# Six Helical Turns and a Loop: Designing a Nanobody Against Cmr5

The target is Cmr5, a bacterial CRISPR type III-B/RAMP module-associated protein and a small subunit of an RNA-targeting CRISPR complex. The sequence used here may be only one domain of it.

Target sequence: MTREQRRAKSTFERVSQHQGKEKTWRDQYGGMAHKIPVLVRQAGLAQTLAFVESRGKDPHRMLLADLAKTVELSKDALLKQSREAPLGEYLRLTREVLAVAQWYKRFAQSVLDVEAGAEE

The site is mostly helical. One stretch runs from Glu4 to Lys23 and presents Phe12 among charged and polar neighbors: Lys9, Glu13, Ser16, Gln17 and Gln19. A second, from Trp103 to Val111, adds Phe107 and Ser110. Gly20, Glu22 and Asp113 sit in loops at the edges. So the surface offers greasy aromatic patches ringed by charge.

The binder is a nanobody, a single antibody domain that binds mainly through three loops, CDR1 to CDR3.

Starting binder: QVQLQESGGGSVQAGGSLRLSCVASGSISSALSMDWYRQAPGKQRELVAGITNFGGPVYGDFVKGRFTISRDNAKNTVYLQMDSLKPEDTAVYYCAAFYMDEDLITYKYWGHGTQVTVSS

Modelled complex:
């Protein structure tokens, strides 16, 4: 199984656990998932993760936890590395988070029925 | 291309039961998920139940133990057992199948739907 296939299947497994949530919950999770790739590109990994954490709602906390697990970290480790990693490690982590976040965005739409622009 | 055909809908008194079936023209064992959705007039389509290759079933929060999804791979069929039906369950029920091919292209197929009407 390729690395990208593993990302897709791991992301699908985690996102599909939320299919039964209420629309407001799914919109908050999925609306944020739609924004993460562009936020990382525009503001960088550390600022994006801090922003999502600061929103503080349960769907946002779950999205951070899911994202961290998909890159094989705990939520706390992901946040810490985004603040403290040396530049080379930080850039590798940023690329990995972006690759995974694109799957979260795609499955927010196709699995959770959350469109871009949903109120997060 | 996968075609999905629902059956088993109809009219029932509140408190009654129905069993929906969905027969697929393609193998359901290769699907990432097989799902039941419903849509009442003027409302958005919502997940009723889903069954994936990765975990146990997922149910919409409103189900509260009343419905059970199952699959029979040999018959290429997914079932929804609906017990303790309420008037609020009145909707068109849709079968959906979600696939991913070797190139990571995703496909979602929908049935035509079957009407469920629950009278008080």
């Amino acid at each position: 199984m390729t690395r990208e296939q593993r990302r897709a299947k791991s992301t699908f497994e985690r996102v599909s656990q939320h299919q039964g949530k209420e629309k407001t919950w799914r919109d908050q999770y999925g609306g944020m998932a739609h924004k993460i790739p562009v936020l990382v590109r525009q503001a960088g990994l550390a600022q994006t993760l801090a922003f999502v954490e600061s929103r503080g709602k349960d769907p946002h906390r779950m999205l951070l936890a899911d994202l961290a697990k998909t890159v094989e970290l705990s939520k706390d480790a992901l946040l810490k590395q985004s603040r403290e990693a040396p530049l080379g490690e930080y850039l590798r982590l940023t690329r990995e988070v972006l690759a995974v976040a694109q799957w979260y965005k795609r499955f927010a739409q196709s699995v959770l029925d959350v469109e871009a622009g949903a109120e997060e | 291309q996968v075609q999905l055909q629902e059956s088993g809908g109809g009219s029932v008194q509140a408190g009654g039961s129905l069993r929906l079936s969905c027969v697929a023209s393609g193998s359901i064992s290769s699907a990432l998920s097989m799902d039941w959705y419903r849509q009442a007039p003027g409302k958005q389509r919502e997940l009723v139940a889903g069954i994936t290759n990765f975990g146990g079933p997922v149910y919409g929060d409103f189900v509260k133990g009343r419905f059970t999804i199952s699959r029979d791979n040999a018959k290429n069929t997914v079932y929804l057992q609906m017990d303790s039906l309420k008037p609020e369950d009145t909707a068109v029920y849709y079968c959906a199948a979600f696939y991913m091919d070797e190139d990571l292209i995703t496909y979602k197929y929908w049935g035509h739907g079957t009407q469920v009407t629950v009278s008080s």

Residues are numbered sequentially along each chain, not by an antibody scheme. Everything below, structures and binding outcomes alike, is computed by a model; nothing has been measured in a lab. Each candidate is compared with the parent, the best design so far, and replaces it only if it is predicted to bind better.

## F54M

With F54M, is binding to the target tightened or loosened? Tightened, the model predicts, and Met54 is carried forward. In CDR2, the binder's Phe54 packs against the target's Lys9, Phe12 and Glu13. Met54 keeps only the Glu13 packing, but its backbone now hydrogen-bonds to Glu13, as does the backbone of Gly55, and Thr52 hydrogen-bonds there too. The gain may owe more to these new bonds than to the methionine side chain itself.

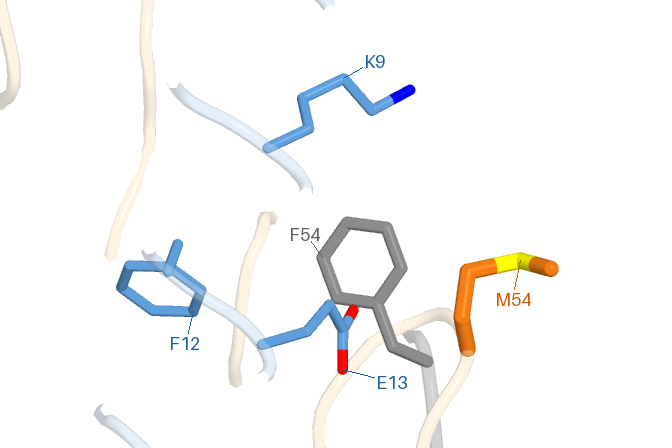
F54M, with the old side chain in gray, the new one in orange and the target's Lys9, Phe12 and Glu13 in blue. The close-ups each come from a single predicted structure, whose polar contacts are dashed; only those that persist from model to model count as bonds in the text.

## D35E + Y59F + F98I + L104A

Does the binder bind the target better with D35E + Y59F + F98I + L104A? No, worse, according to the prediction, so the parent stays. In CDR3, Phe98 touches Phe12, Phe107, Ser110 and Val111, while Ile98 keeps only Phe12. Leu104 packs on Glu4, Gln5 and Trp103; Ala104 keeps only Trp103. In CDR1, Glu35 gains a hydrogen bond to Gln19, but Tyr37 loses its own. Phe59, like Tyr59, merely grazes Gly20. The smaller side chains at 98 and 104 probably give up useful greasy contact, though the four substitutions can't be separated.

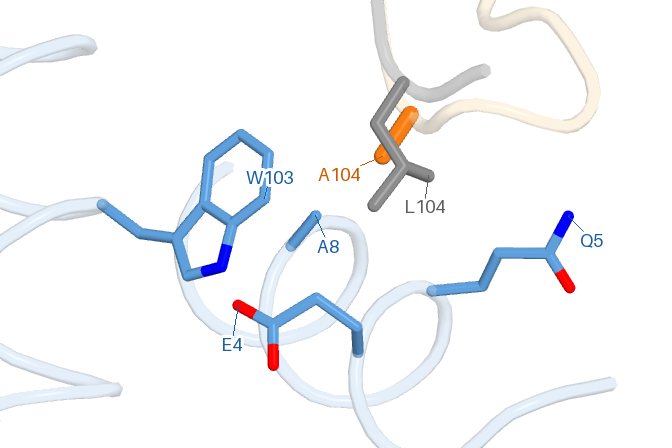
L104A, beside the target's Glu4, Gln5, Ala8 and Trp103.

## T52P + F98L + D103N + T106I

Does T52P + F98L + D103N + T106I reduce the binder's affinity for the target? No, predicted affinity seems to increase, and all four substitutions join the parent. Thr52 gives up its hydrogen bond to Glu13, and the backbone bonds from Met54 and Gly55 go as well. In exchange, Pro52 packs on Phe12, and Ile106 packs on Phe107, which Thr106 only brushed. Leu98 keeps Phe12 but drops the rest of Phe98's contacts. Asp35 now hydrogen-bonds to Gln19, and the Lys108 side chain to the backbone of Ser110. Residue 103 has no steady contact either way. Trading polar side chains for greasy ones beside two phenylalanines plausibly helps, but no single change can claim the gain.

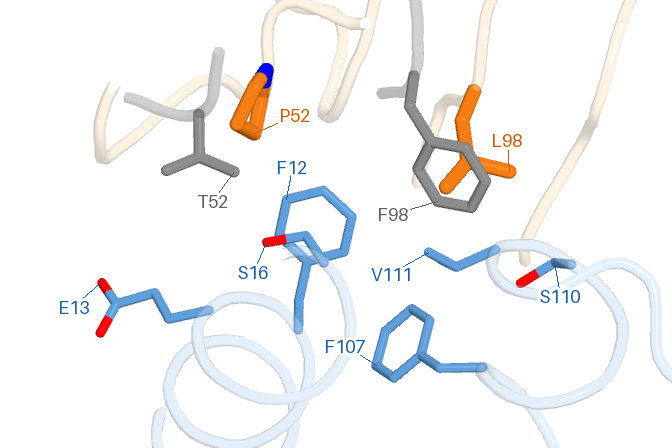
F98L and T52P, near the target's Phe12, Glu13, Ser16, Phe107, Ser110 and Val111.

## K108S

After K108S, does the binder bind the target more or less avidly? Far less avidly, by the model's estimate, so Lys108 stays. This is a lone substitution near the end of CDR3, so the drop belongs to it. The Lys108 side chain hydrogen-bonds to the backbone of Ser110; Ser108 touches nothing steadily, and Tyr37 also loses its bond to Gln19. Serine is much shorter and carries no charge, which probably leaves it unable to replace the lysine.

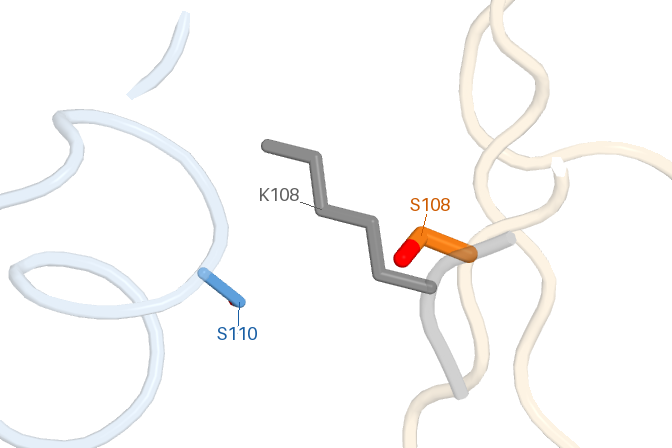
K108S, next to the target's Ser110.

## L32I + L98V + L104E + I106V

Does L32I + L98V + L104E + I106V strengthen the binding of the binder to the target? No, predicted binding gets much weaker, and the parent is kept. In the parent, Leu32 and Leu98 pack on Phe12, Leu104 on Glu4, Gln5 and Trp103, and Ile106 on Phe107. With the candidate, the model can't settle on how the binder sits, so there are no new contacts to read. Three of the changes swap one greasy side chain for another. The fourth puts a negative charge close to Glu4, where repulsion is likely, though the grouping leaves that unproven.

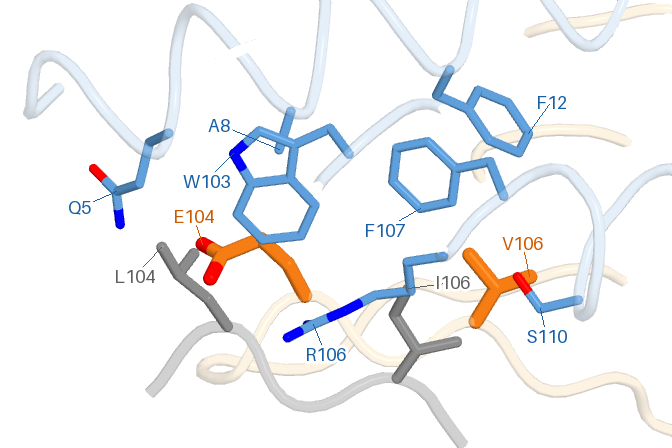
L104E and I106V, around the target's Gln5, Ala8, Phe12, Trp103, Arg106, Phe107 and Ser110.

## L32P

With L32P, is binding to the target tightened or loosened? Loosened, and by a large margin in the prediction; Leu32 remains. The change stands alone, in CDR1. Leu32 packs on Phe12, whereas Pro32 has no steady contact. The damage spreads: Arg45 loses its salt bridge with Asp113, Pro52 its packing on Phe12, and Met100 its packing on Trp103. Proline is rigid, so it may well disturb the loop as well as remove a greasy contact.

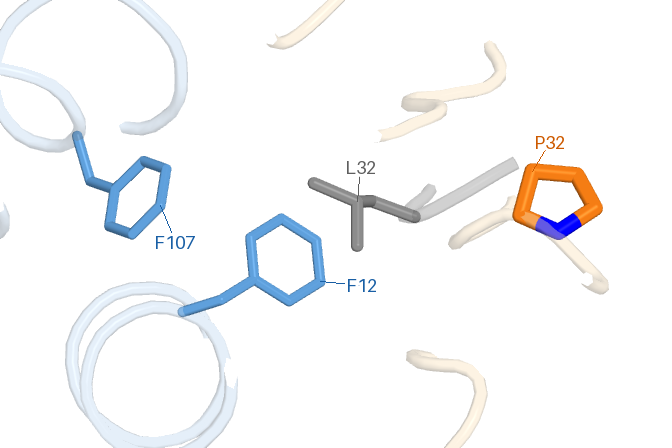
L32P, facing the target's Phe12 and Phe107.

## L98Y

Does the binder bind the target better with L98Y? No, it is predicted to bind far worse, and Leu98 holds its place. Again the substitution is alone. Tyr98 still packs on Phe12, and it brings Ser33 onto Phe12 and Met100 onto Lys9. But Arg45 loses its salt bridge with Asp113, Pro52 leaves Phe12, and Met100 leaves Trp103. Tyrosine is bulkier than leucine and has a polar tip, so it perhaps crowds out its neighbors' contacts while keeping its own.

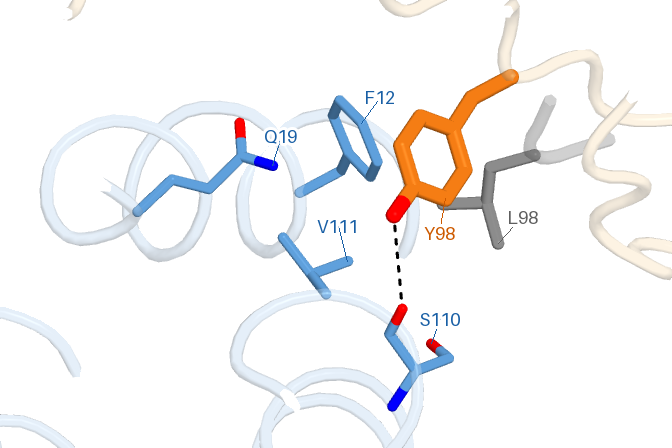
L98Y, with the target's Phe12, Gln19, Ser110 and Val111.

## L32R + S33R + Y59F + I106L

Does L32R + S33R + Y59F + I106L reduce the binder's affinity for the target? Yes, predicted affinity seems to fall sharply, and the parent stands. Leu32 packs on Phe12, Ser33 lies lightly against Phe12 and Gln19, Tyr59 skims Gly20, and Ile106 packs on Phe107. The model finds no dependable placement for the candidate. Two arginines in CDR1 put positive charge where leucine met an aromatic ring, with the target's Lys9 close by; that is a likely problem, but the other two changes are not cleared.

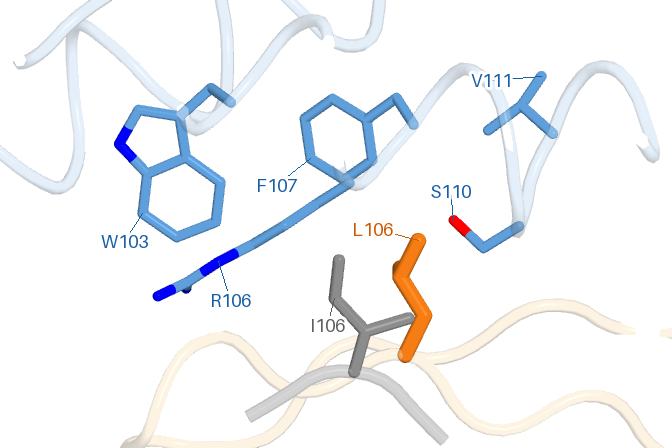
I106L, near the target's Trp103, Arg106, Phe107, Ser110 and Val111.

## M54F

After M54F, does the binder bind the target more or less avidly? Apparently neither; predicted binding looks unchanged, so the parent keeps Met54. This restores the starting design's residue in a changed CDR2. Met54 packs on Lys9 and Glu13, and Phe54 holds on to Glu13 alone. The salt bridge between Arg45 and Asp113 also disappears. Those losses don't show up in the outcome, and the contacts don't say why. Both side chains are large and greasy, which may be enough here.

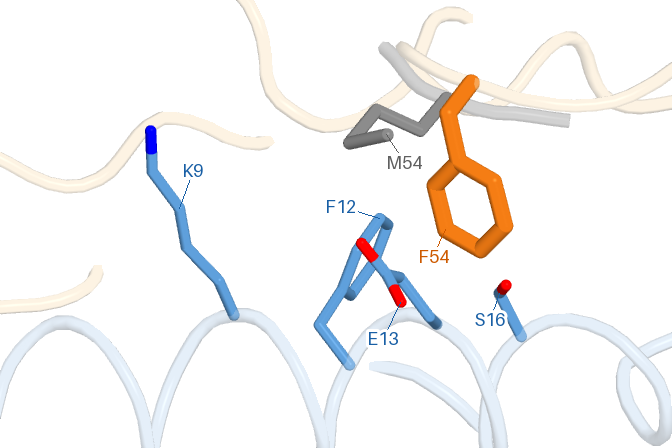
M54F, beside the target's Lys9, Phe12, Glu13 and Ser16.

## P52E + N53D + L98K + I106V

Does P52E + N53D + L98K + I106V strengthen the binding of the binder to the target? No, binding is predicted to get far weaker, and nothing is carried forward. Pro52 and Leu98 both pack on Phe12, Asn53 touches it lightly, and Ile106 packs on Phe107. The candidate has no pose the model trusts. Glu52 and Asp53 add two negative charges to a loop that lies close to Glu13, so repulsion is a fair guess, while Lys98 puts a charge where a greasy side chain met Phe12.

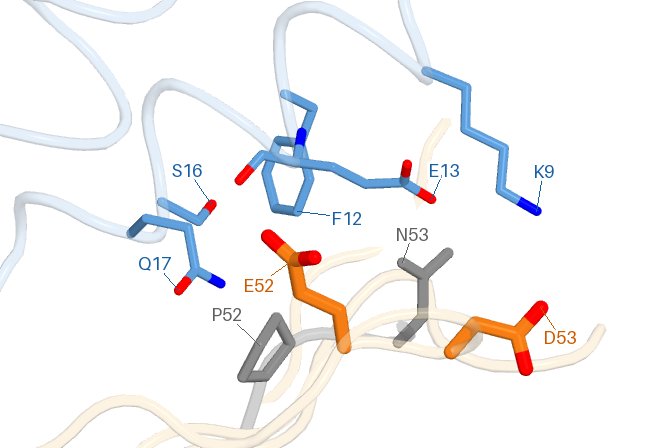
P52E and N53D, around the target's Lys9, Phe12, Glu13, Ser16 and Gln17.

## S33M + D35V + P52S + L98T

With S33M + D35V + P52S + L98T, is binding to the target tightened or loosened? Much loosened, the model suggests, and the parent is unchanged. Met33 does pack on Phe12 and Ser16, where Ser33 made only light contact. Against that, Val35 cannot make Asp35's hydrogen bond to Gln19, and Ser52 and Thr98 both lose Phe12. Met100 also comes off Trp103, and Lys108 lets go of the Ser110 backbone. One new greasy contact probably can't offset smaller, more polar side chains at 52 and 98.

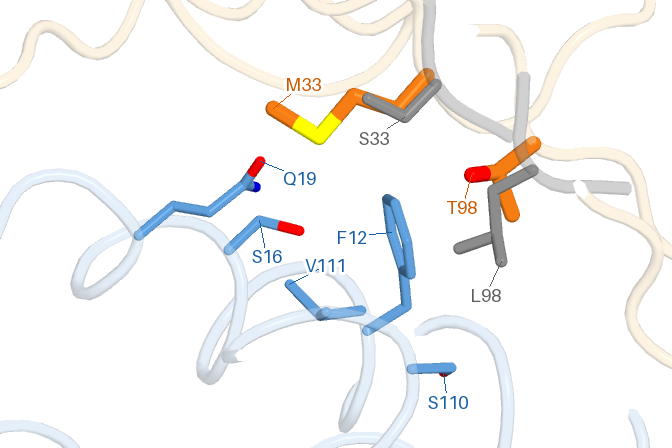
S33M and L98T, with the target's Phe12, Ser16, Gln19, Ser110 and Val111.

## Y59F + L98H

Does the binder bind the target better with Y59F + L98H? No, worse in the prediction, so the parent remains. His98 packs on Phe12 as Leu98 does, and its side chain adds a hydrogen bond to the backbone of Ser110. Ser33 now packs on Phe12 and Met100 on Lys9. Yet Pro52 loses Phe12 and Met100 loses Trp103. Phe59 still barely meets Gly20. The polar histidine ring seems to gain a bond at its neighbors' expense, though Y59F may contribute.

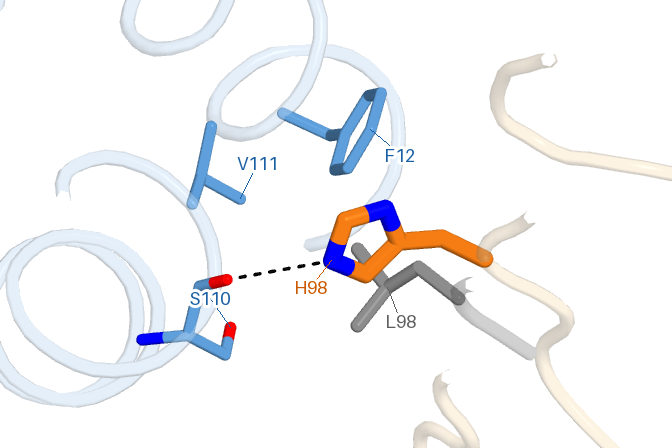
L98H, next to the target's Phe12, Ser110 and Val111.

## S29F + S30G + V58T + L98F

Does S29F + S30G + V58T + L98F reduce the binder's affinity for the target? Yes, predicted affinity seems to drop a long way, and the parent is retained. Ser29 and Ser30 make no steady contact, Val58 packs on Gln19, and Leu98 packs on Phe12. No reliable pose emerges for the candidate, so its contacts can't explain the fall. Threonine is more polar than valine, and phenylalanine bulkier than leucine; either could matter.

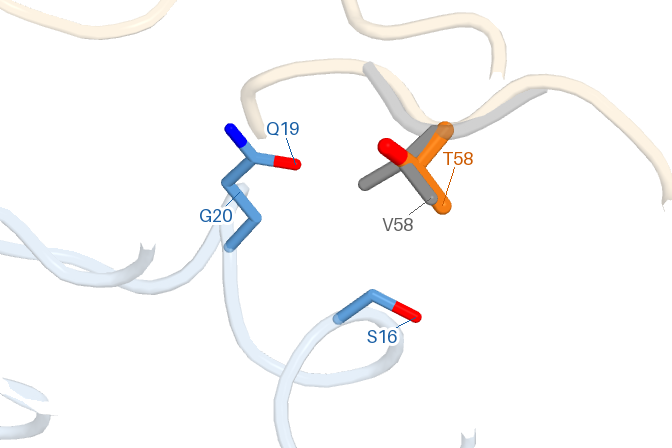
V58T, laid onto the parent's pose, near the target's Ser16, Gln19 and Gly20.

## V58E + Y59L

After V58E + Y59L, does the binder bind the target more or less avidly? Far less avidly, it is predicted, and both parent residues stay. In CDR2, Val58 packs on Gln19 and Tyr59 only just reaches Gly20. The model cannot place the candidate with any certainty. Glu58 swaps a small greasy side chain for a charged one at a packed spot, which is the likelier trouble, but the pair was changed together.

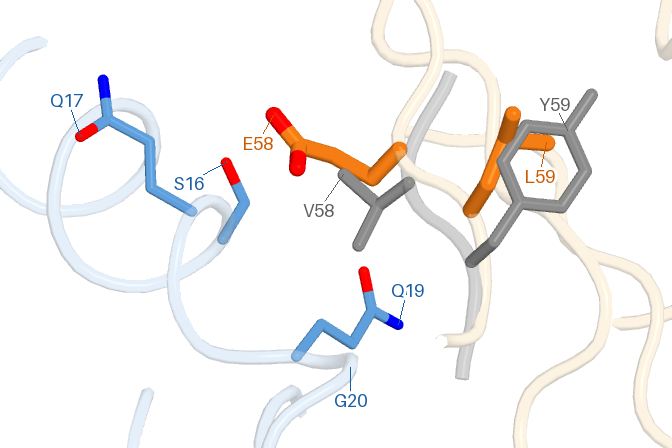
V58E and Y59L, beside the target's Ser16, Gln17, Gln19 and Gly20.

## S33R + Y59L + L98Q + L104S

Does S33R + Y59L + L98Q + L104S strengthen the binding of the binder to the target? No, predicted binding becomes much weaker, and the parent holds. Arg33 hydrogen-bonds to Gln19 and to the Ser16 backbone, Gly56 gains a backbone bond to Gln17, and Leu32 and Met100 reach Lys9. But Ser104 keeps only Trp103, losing Glu4 and Gln5. Asp35 loses Gln19, Arg45 loses Asp113, and Pro52 loses Phe12. Gln98 still packs on Phe12, and Leu59 still only grazes Gly20. The added polar bonds apparently don't repay the lost greasy contact.

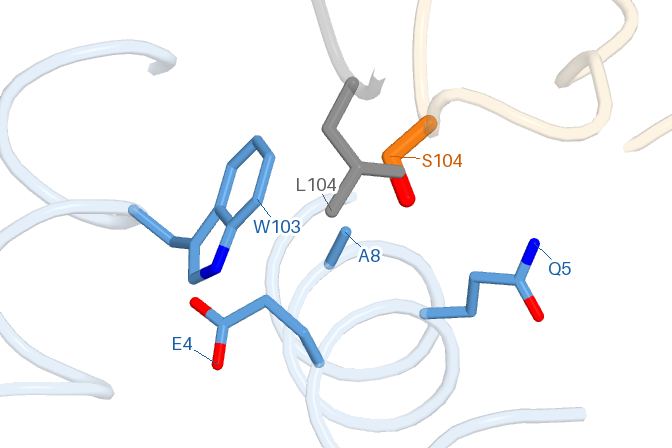
L104S, with the target's Glu4, Gln5, Ala8 and Trp103.

## L32E + S33K + D35M + K108Y

With L32E + S33K + D35M + K108Y, is binding to the target tightened or loosened? Loosened, heavily so in the prediction, and the parent stays. On paper the new contacts look attractive. Glu32 forms a salt bridge with Lys9 and still packs on Phe12; Lys33 hydrogen-bonds to Gln19 and the Ser16 backbone; Tyr108 keeps a bond to the Ser110 backbone. Met100 shifts from Ala8 and Trp103 to Phe12 and Phe107, and Leu104 reaches Ala8. Met35, however, loses the bond to Gln19, and Pro52 loses Phe12. These contacts don't fully account for so large a drop.

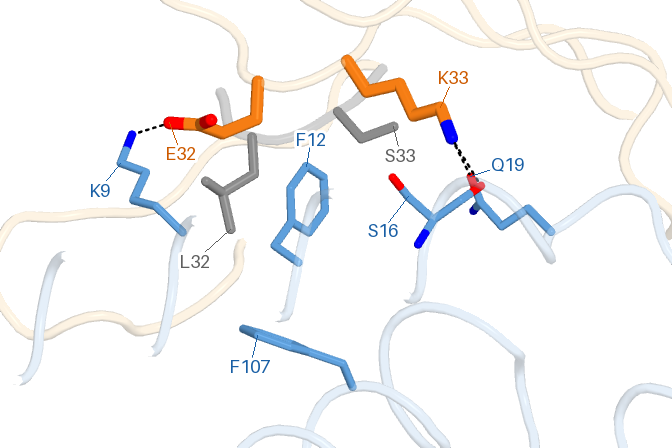
L32E and S33K, around the target's Lys9, Phe12, Ser16, Gln19 and Phe107.

## D35S + I106L

Does the binder bind the target better with D35S + I106L? Yes, better, the model predicts, and both substitutions are carried forward. Ser35 keeps the hydrogen bond to Gln19, and Leu106 keeps the packing on Phe107. Around them, Leu32 also reaches Phe107, Ser33 packs on Phe12, and Tyr37 hydrogen-bonds to Asp113. Arg45 loses its salt bridge with Asp113, and Asp61 its backbone bond to Gly20, but Asp61 also moves away from the like-charged Glu22. Less negative charge facing an acidic edge may help; the two changes can't be told apart.

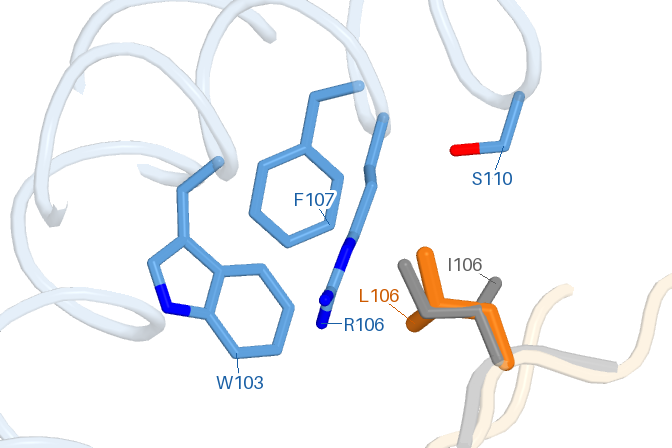
I106L, near the target's Trp103, Arg106, Phe107 and Ser110.

## L32F + S35N + G50H + N53P

Does L32F + S35N + G50H + N53P reduce the binder's affinity for the target? Yes, predicted affinity seems to fall steeply, and the parent is kept. Leu32 packs on Phe12 and Phe107, Ser35 hydrogen-bonds to Gln19, and Gly50 and Asn53 make only light contact with Gln19 and Phe12. The candidate's position on the target is left unresolved. Three of the new side chains are bulkier than the old, His50 most of all, so crowding is a reasonable suspicion.

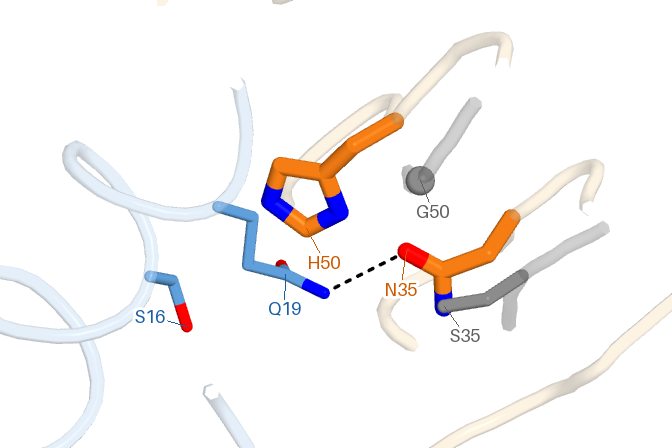
G50H and S35N, facing the target's Ser16 and Gln19.

## L32V + G50D + M54Y + L106R

After L32V + G50D + M54Y + L106R, does the binder bind the target more or less avidly? Far less avidly, by the model's reckoning, and the parent is unchanged. Leu32 packs on Phe12 and Phe107, Leu106 on Phe107, and Met54 on Lys9 and Glu13, while Gly50 just meets Gln19. Once more the model commits to no pose. The binder's new Arg106 puts a positive charge where leucine packed, near the target's own Arg106, a probable source of trouble among four changes.

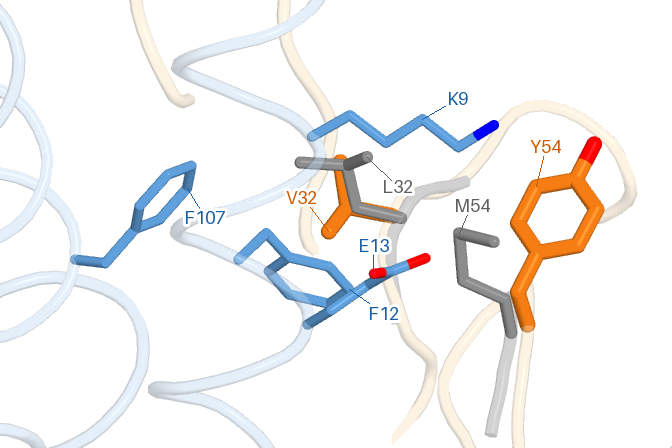
M54Y and L32V, laid onto the parent's pose, with the target's Lys9, Phe12, Glu13 and Phe107.

## The best design

The overall best is the parent that took on D35S + I106L. Relative to the start it carries D35S, T52P, F54M, F98L, D103N and T106L, and it is predicted to bind far better.

Final binder: QVQLQESGGGSVQAGGSLRLSCVASGSISSALSMSWYRQAPGKQRELVAGIPNMGGPVYGDFVKGRFTISRDNAKNTVYLQMDSLKPEDTAVYYCAALYMDENLILYKYWGHGTQVTVSS

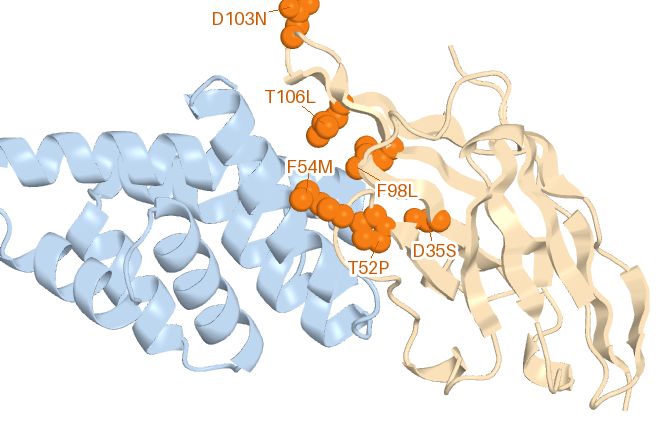
The whole final complex, target in pale blue and binder in pale orange, with the side chains that differ from the start as orange spheres.

## What this target wants from a binder

The predictions favor a greasy core around Phe12 and Phe107. Leucine at 32 serves it well: proline alone there is heavily penalized, and every other replacement fails in company. Proline at 52 and leucine at 106 fit the same picture, although both arrived with other changes. At 98, leucine is favored; tyrosine alone does badly, and polar or charged replacements fare no better in combination. Leucine at 104 covers Glu4, Gln5 and Trp103, and no candidate that shrinks or charges it improves.

Around that core, a few polar contacts appear to matter. Lysine at 108 has the clearest support, since serine alone is far worse; in the final model it bonds to the Ser110 backbone and forms a salt bridge with Asp113. At 35, a small serine that can hydrogen-bond to Gln19 looks suitable. Position 54 is more forgiving: methionine helps at first, yet phenylalanine later does about as well.

What to avoid, as far as the predictions go, is charge in place of the greasy contacts, added acid near Glu4 or Glu13, and bulk at Gly50, though these warnings rest on grouped changes. New hydrogen bonds or salt bridges are no guarantee either: several candidates gain them and are still predicted to bind worse.